The surface this nanobody covers on the Rap1a immunity protein domain-containing protein, from an unclassified Sphingomonas, consists mainly of a helix and a neighbouring loop. It offers hydrophobic patches bordered by positively charged side chains.

Target sequence: MRRFVVAAVLCNLMPGIADAMTVSEFLAKTRALKAEGMLAMFSSDATLLKREIGGIAAEYRAKRLADKAGGRPPHSCPPDHAKMSGDTLLAALEQIPRAQQDVSLKDGFAATMHRLYPCAR

Starting nanobody: QVQLVESGGGLVQPGGSLRLSCAASGFPFSKYSMNWYRQVPGQGLEWVTSIYTDGSTIYADSVKGRFTVSRDNPKSTVSLQMNSLKPEDTGVYYCMALKDFFSWEDHWGQGTQVTVSS

The predicted pose of the binder on its target:
């Protein structure tokens, strides 16, 4: 019993194939945090969500700026000094059809930016 | 009014270390996430690392374990300790201030050159 429990714990602690967070997973975790209120902002789940979406946004920003500097069409064209609140981003991600929310958060974020801020033809 | 000034760049051999610093003024520093980006020859702009207002950090996979970001809110500075430098780390390093992780309102420094070469 102890060896079986230890083996099960080690299997649970060993990472399998690392999967990117999906849109549906991000939305579910964010809804849970909002339901828990202000103290949840200091939880490990809040830290994870900040890391996931923060890294994705930073990489997306870098690629968009590099394309503009290189004379290539950027993926999206937000106005200068555009702001996207957390609530606005969540609402925009929720507009992705539920059957399509299994895509990675990275891909869902990019598609949302393209939809919200299309570039002129 | 808003200023971000990077310093600490230079020429270093592979395996060496550098410490970059970014001095900030003209905005409430403790309310902003601080970010490091680099312009890499032939590859364009890359995100390197971010440090949030609560002190939590994230790193691009290419620098994890080698780079450490830190902030000093009383002094309005962010630092990047770069160890085990590789030729592919060569580039112009920019610090950037962002009010929160969903904001697109950003402030950029002018950059500091890092060259890793034999």
């Amino acid at each position: 019993m102890r060896r079986f429990v230890v083996a099960a714990v080690l299997c649970n602690l060993m990472p399998g194939i690392a999967d990117a967070m999906t849109v549906s997973e991000f939305l579910a975790k964010t809804r849970a945090l909002k339901a828990e209120g202000m103290l949840a902002m200091f939880s490990s789940d809040a830290t994870l969500l900040k890391r996931e979406i923060g890294g994705i946004a930073a990489e997306y920003r870098a690629k968009r700026l590099a394309d503009k500097a290189g004379g290539r069409p950027p993926h999206s064209c937000p106005p200068d000094h555009a702001k996207m609140s957390g609530d606005t981003l969540l609402a925009a991600l929720e507009q992705i059809p539920r059957a399509q929310q299994d895509v990675s958060l990275k891909d869902g974020f990019a598609a949302t930016m393209h939809r919200l801020y299309p570039c002129a033809r | 009014q808003v200023q971000l000034v990077e310093s600490g760049g230079g020429l270093v051999q592979p395996g060496g270390s550098l410490r970059l610093s970014c001095a900030a003024s003209g905005f409430p520093f403790s309310k902003y996430s601080m970010n490091w980006y680099r312009q890499v020859p032939g590859q364009g702009l890359e995100w390197v690392t971010s440090i949030y207002t609560d002190g939590s950090t994230i790193y691009a996979d290419s620098v994890k374990g080698r780079f450490t970001v830190s902030r000093d809110n009383p002094k309005s500075t962010v630092s990047l300790q770069m160890n085990s430098l590789k030729p592919e780390d060569t580039g112009v390093y920019y610090c950037m201030a962002l009010k929160d992780f969903f904001s697109w309102e950003d402030h950029w420094g002018q950059g500091t050159q890092v060259t890793v070469s034999s």

Numbering is sequential along each chain and follows no antibody scheme. At the start, the binder's framework residues Y37, L45 and W47 lie against the target helix between G55 and L65. CDR2 sits near target K50 and R51, while CDR3 reaches from the helix to the loop around target A82.

None of these binders has been made or tested, so all structures and binding effects are predictions. Each candidate is compared with the reference, the best design up to that point.

## Position 101: leucine

Q: What does F101L, in CDR3, do to the starting design?

A: It brings a predicted gain and becomes the reference. The phenylalanine rests against target K50 and I53, whereas the smaller leucine only grazes target G54 and R61. Meanwhile, binder Y52 gains contact with target K50. Since leucine itself touches so little, the benefit may come from removing a bulky ring and letting its neighbours settle.

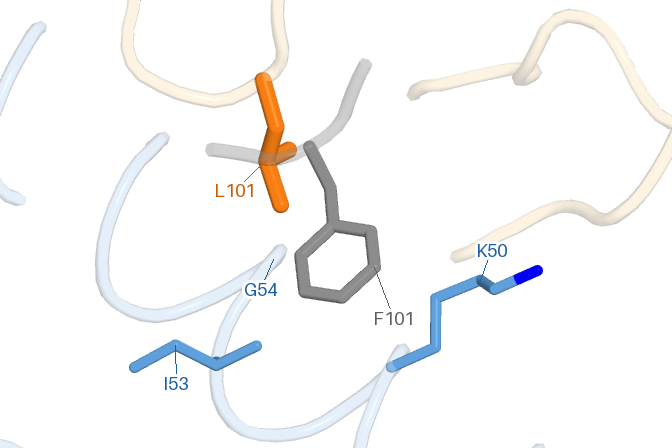
F101L, with the old side chain in gray, the new one in orange, and target K50, I53 and G54 in blue. Throughout, dashed lines are the polar contacts of just the one model drawn; a bond that most other predictions lack is treated as absent in the text.

## Position 106: glutamate

Q: How does D106E, which lengthens an acidic side chain in CDR3, fare?

A: Computed binding goes up, and the mutation is carried forward. Both acids form a salt bridge with target R61, but glutamate also lies against that arginine, probably thanks to its extra methylene. Elsewhere, binder L101 picks up target L49, and binder I58 loses target R51.

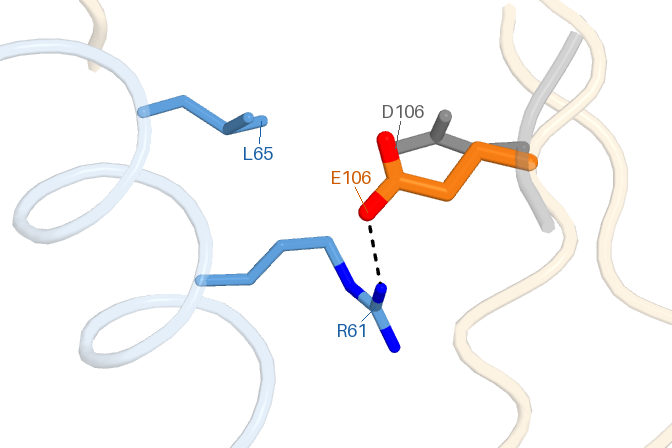
D106E beside target R61 and L65.

## Position 101: phenylalanine

Q: What happens with L101F, now that binder E106 is in place?

A: There is a large predicted loss, so leucine stays. Its contact with target L49 gives way to a ring that only skims target K50, I53 and G54. Binder I58 regains target R51, evidently without compensating. The preference for leucine thus holds with either acid at binder position 106.

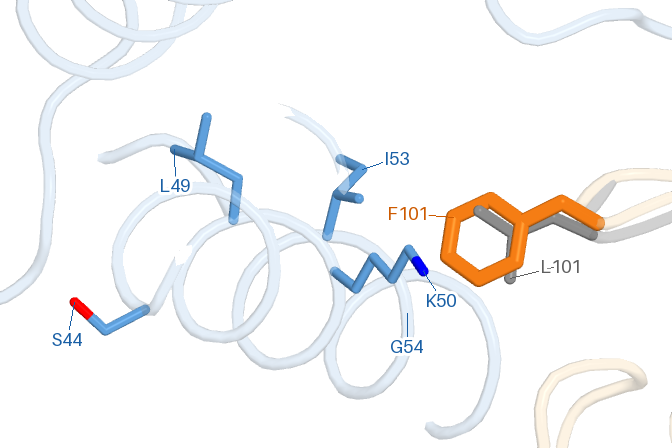
L101F near target L49, K50, I53 and G54.

## Position 103: arginine

Q: What is the effect of S103R in CDR3?

A: This candidate is expected to be a much weaker binder and is dropped. In the reference, S103 makes a backbone hydrogen bond to target R61. The arginine version cannot be placed reliably on the target, so its contacts offer no explanation. A long, positive side chain might crowd the loop or be repelled by nearby target K83.

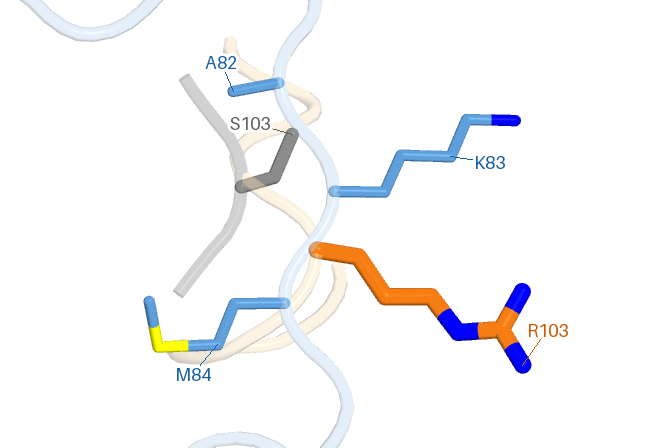
S103R with target A82, K83 and M84.

## Position 56: threonine

Q: How does S56T, in CDR2, compare with the reference?

A: It is predicted to be harmless but no real help, and serine is kept. A hydrogen bond to target K50 is exchanged for packing against target K50 and R51. Binder T57 and I58 also engage R51, while binder L101 shifts from target L49 to G54. These changes appear to cancel out.

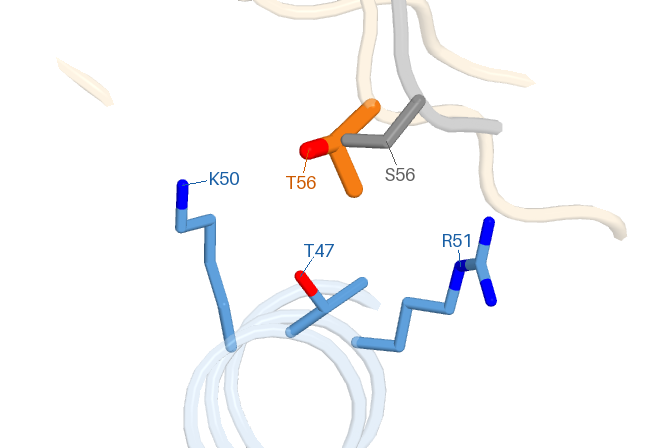
S56T alongside target T47, K50 and R51.

## Position 104: phenylalanine

Q: What follows from W104F, a swap of aromatic rings in CDR3?

A: The mutation is predicted to be helpful and joins the reference. Phenylalanine keeps the tryptophan's contacts with target P78, A82 and M113, including the main-chain hydrogen bond with A82. It gives up target Y60, R61 and R64 and reaches Y117.

Binder E106 now forms a salt bridge with target R64 as well, and binder F102 meets target S85. The smaller ring plausibly fills the hydrophobic site while freeing R64 to pair with the glutamate.

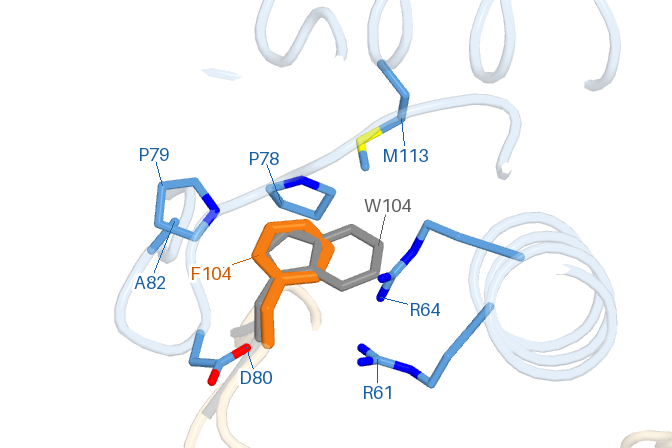
W104F among target R61, R64, P78, A82 and M113.

## Position 103: leucine

Q: What does S103L do in CDR3?

A: Computed binding goes down sharply, and the reference stands. Leucine retains the backbone hydrogen bond to target R61 and adds contact with target K83. However, binder L101, F102 and F104 lose target L49, S85 and Y117, respectively. Together with the arginine result, this suggests that a larger side chain here disturbs the seating of the loop, whether charged or not.

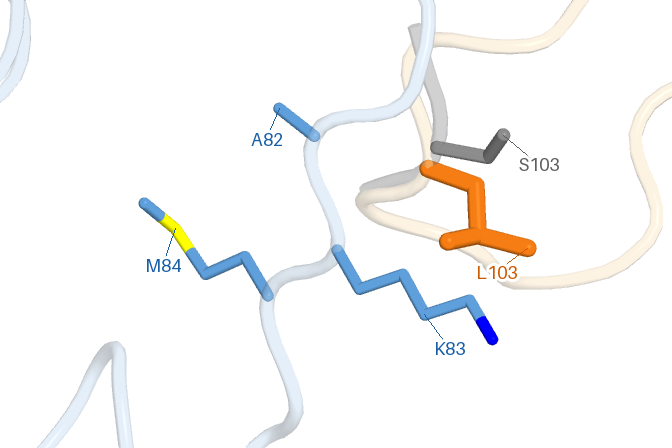
S103L next to target A82, K83 and M84.

## Position 52: glutamine

Q: How does the design respond to Y52Q in CDR2?

A: The predicted loss is large, so tyrosine is retained. Its ring lies against target K50, whereas glutamine finds no lasting partner. Binder L101 and F102 also lose target L49 and S85, though binder I58 gains target R51. A flat ring probably supports the lysine's hydrocarbon stem better than a flexible amide can.

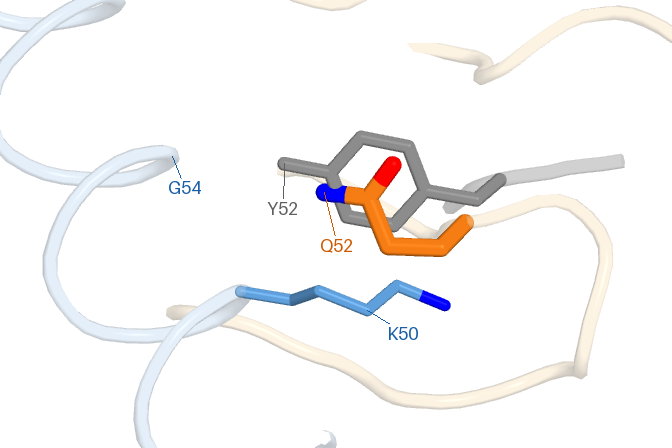
Y52Q with target K50 and G54.

## Position 98: alanine

Q: What comes of L98A, near the start of CDR3?

A: It is predicted to be harmful and is not adopted. Leucine leans on target R61, and alanine seems too short to maintain that contact. Binder M96 now touches the arginine, but apparently cannot fully stand in for leucine.

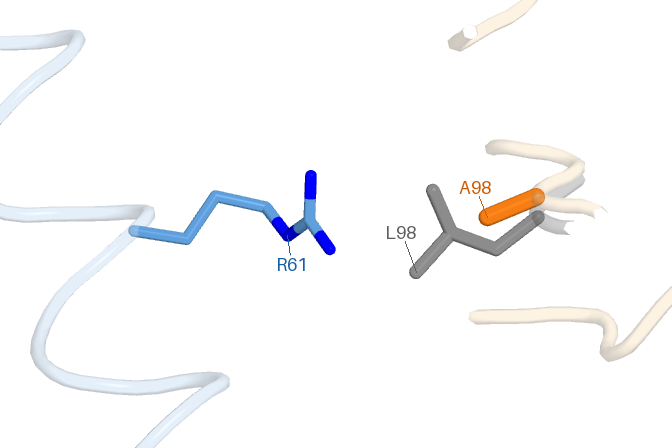
L98A beside target R61.

## Position 101: aspartate

Q: What if L101D places a negative charge in CDR3?

A: A much weaker binder is expected, and the reference is unchanged. Hydrophobic contact with target L49 is replaced by a main-chain hydrogen bond with target G86. Binder Y52 moves from target K50 to R51, and framework L45 and W47 lose target A62 and G55. Such scattered changes suggest that the nanobody shifts when a charge sits at this nonpolar spot.

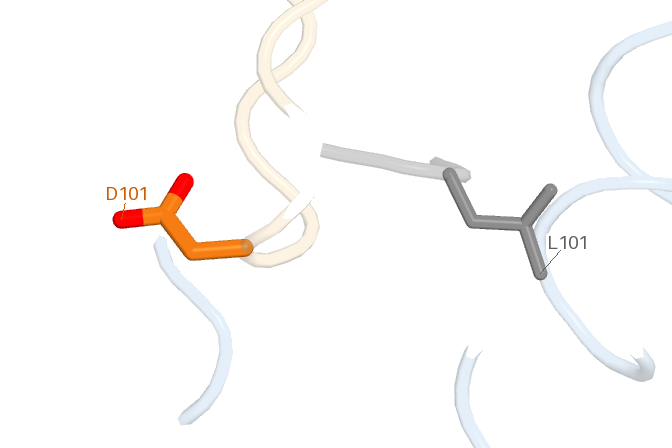
L101D, with the old binder laid onto the new pose and no target residue close enough to draw.

## Position 98: asparagine

Q: How does L98N, a polar replacement of similar size in CDR3, turn out?

A: Computed binding goes down, so leucine remains. Asparagine only brushes target R61, and binder M96 again makes contact there. As both a short side chain and a polar one fall behind, the arginine seems to prefer a sizeable nonpolar neighbour at this position.

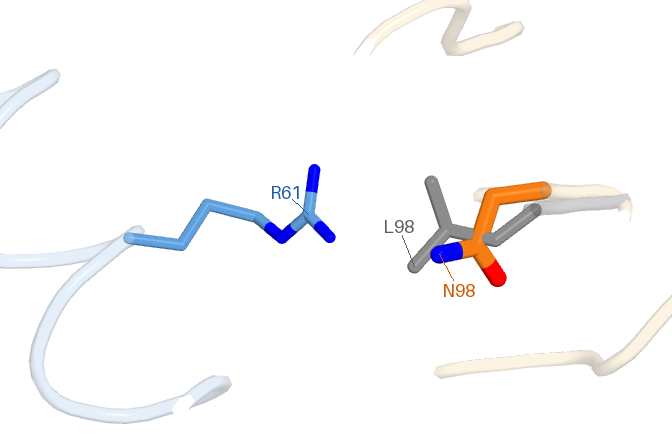
L98N near target R61.

## Position 104: alanine

Q: What is the outcome of F104A in CDR3?

A: It is predicted to be very harmful, and phenylalanine stays. Alanine touches target D80 but loses P78, A82, M113 and Y117, along with the hydrogen bond to A82. Binder L45, Y52 and L101 lose contacts too, although binder I58 gains target R51. The ring therefore looks like an anchor that helps position the rest of the interface.

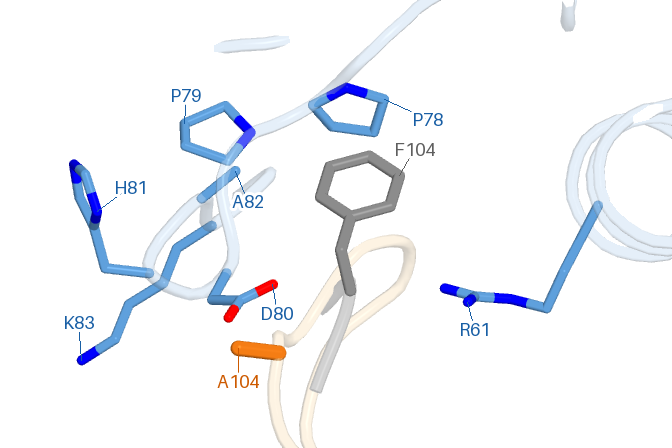
F104A amid target R61, P78, D80 and A82.

## Position 58: tyrosine

Q: Where does I58Y, in CDR2, leave the design?

A: It gives a large predicted loss and is set aside. Isoleucine sits against target G54, where the lack of a side chain allows a close approach to the helix. Tyrosine may be too big for that space, but no dependable arrangement of the complex emerges to confirm this.

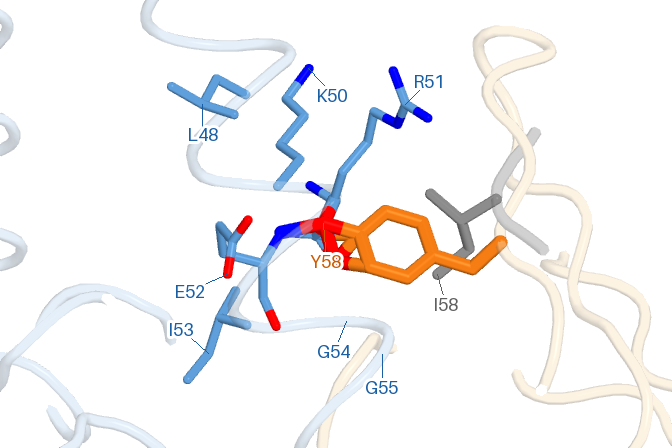
I58Y by target R51, G54 and G55.

## Position 56: arginine

Q: What does S56R do in CDR2?

A: Computed binding goes down steeply, and serine is kept. In the current reference, it makes only glancing contact with target K50. The arginine candidate's placement is too uncertain to show a cause. Since threonine is tolerated, excess length or repulsion from target K50 and R51 is a reasonable guess.

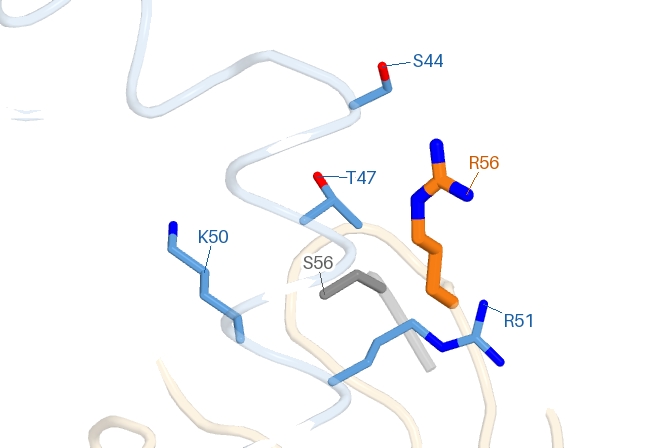
S56R with target S44, T47, K50 and R51.

## Position 100: serine

Q: How does D100S, which removes a charge from CDR3, fare?

A: Computed binding is essentially unchanged, and the reference keeps aspartate. Neither side chain has a persistent contact with the target, which fits a position that contributes little directly.

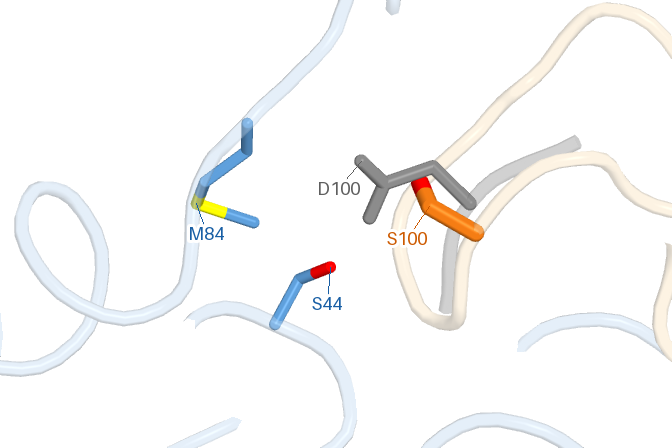
D100S shown with target S44 and M84.

## Position 101: tryptophan

Q: What happens with L101W in CDR3?

A: The candidate is expected to be a far weaker binder, so leucine stays. Tryptophan trades target L49 for K50, I53 and G54. Binder F102 loses target S85, while binder I58 gains target R51. As with phenylalanine, a ring here may hold the loop in a less favorable position despite touching the helix.

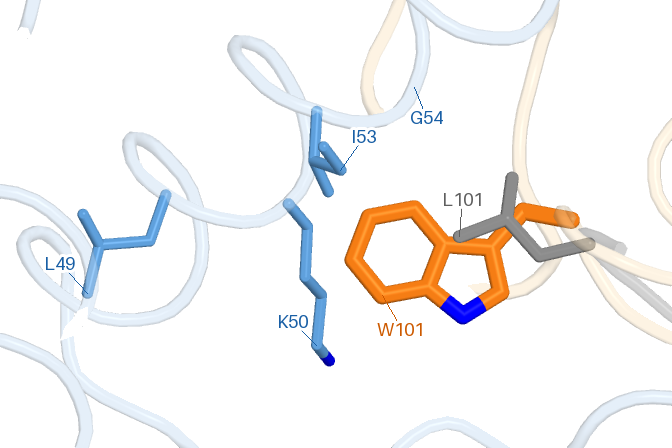
L101W against target L49, K50, I53 and G54.

## The resulting design

The best design overall carries F101L, W104F and D106E. It shows a large predicted gain over the start, and its interface is modelled with confidence.

Final nanobody: QVQLVESGGGLVQPGGSLRLSCAASGFPFSKYSMNWYRQVPGQGLEWVTSIYTDGSTIYADSVKGRFTVSRDNPKSTVSLQMNSLKPEDTGVYYCMALKDLFSFEEHWGQGTQVTVSS

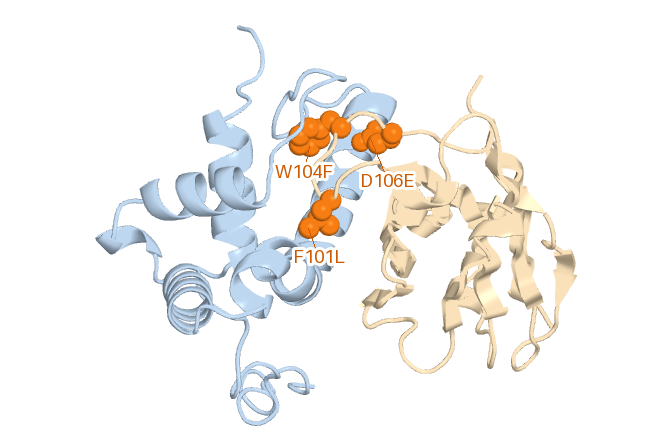
The whole final complex, with the target in pale blue, the binder in pale orange and the side chains that differ from the start as orange spheres.

## What this target wants

In CDR3, the predictions favor phenylalanine at binder position 104 against target P78, A82, M113 and Y117, and glutamate at 106 to pair with target R61 and R64. They also favor leucine at binder 98, alongside target R61, and at binder 101, beside target L49. In CDR2, they favor Y52 against target K50 and I58 against target G54.

Binder F102 sits in a hydrophobic patch that includes target I53, M84, L89 and F109, binder D54 pairs with target K50, and framework Y37, L45 and W47 cover the helix. These positions are never varied, so their importance is inferred from contacts alone.

The predictions argue against aromatic rings or aspartate at binder position 101, bulky replacements for S103, arginine at 56 and tyrosine at 58. They also discourage removing the rings at 52 and 104 or making position 98 small or polar. On this surface, a side chain's effect on its neighbours appears to matter as much as the contacts it makes itself.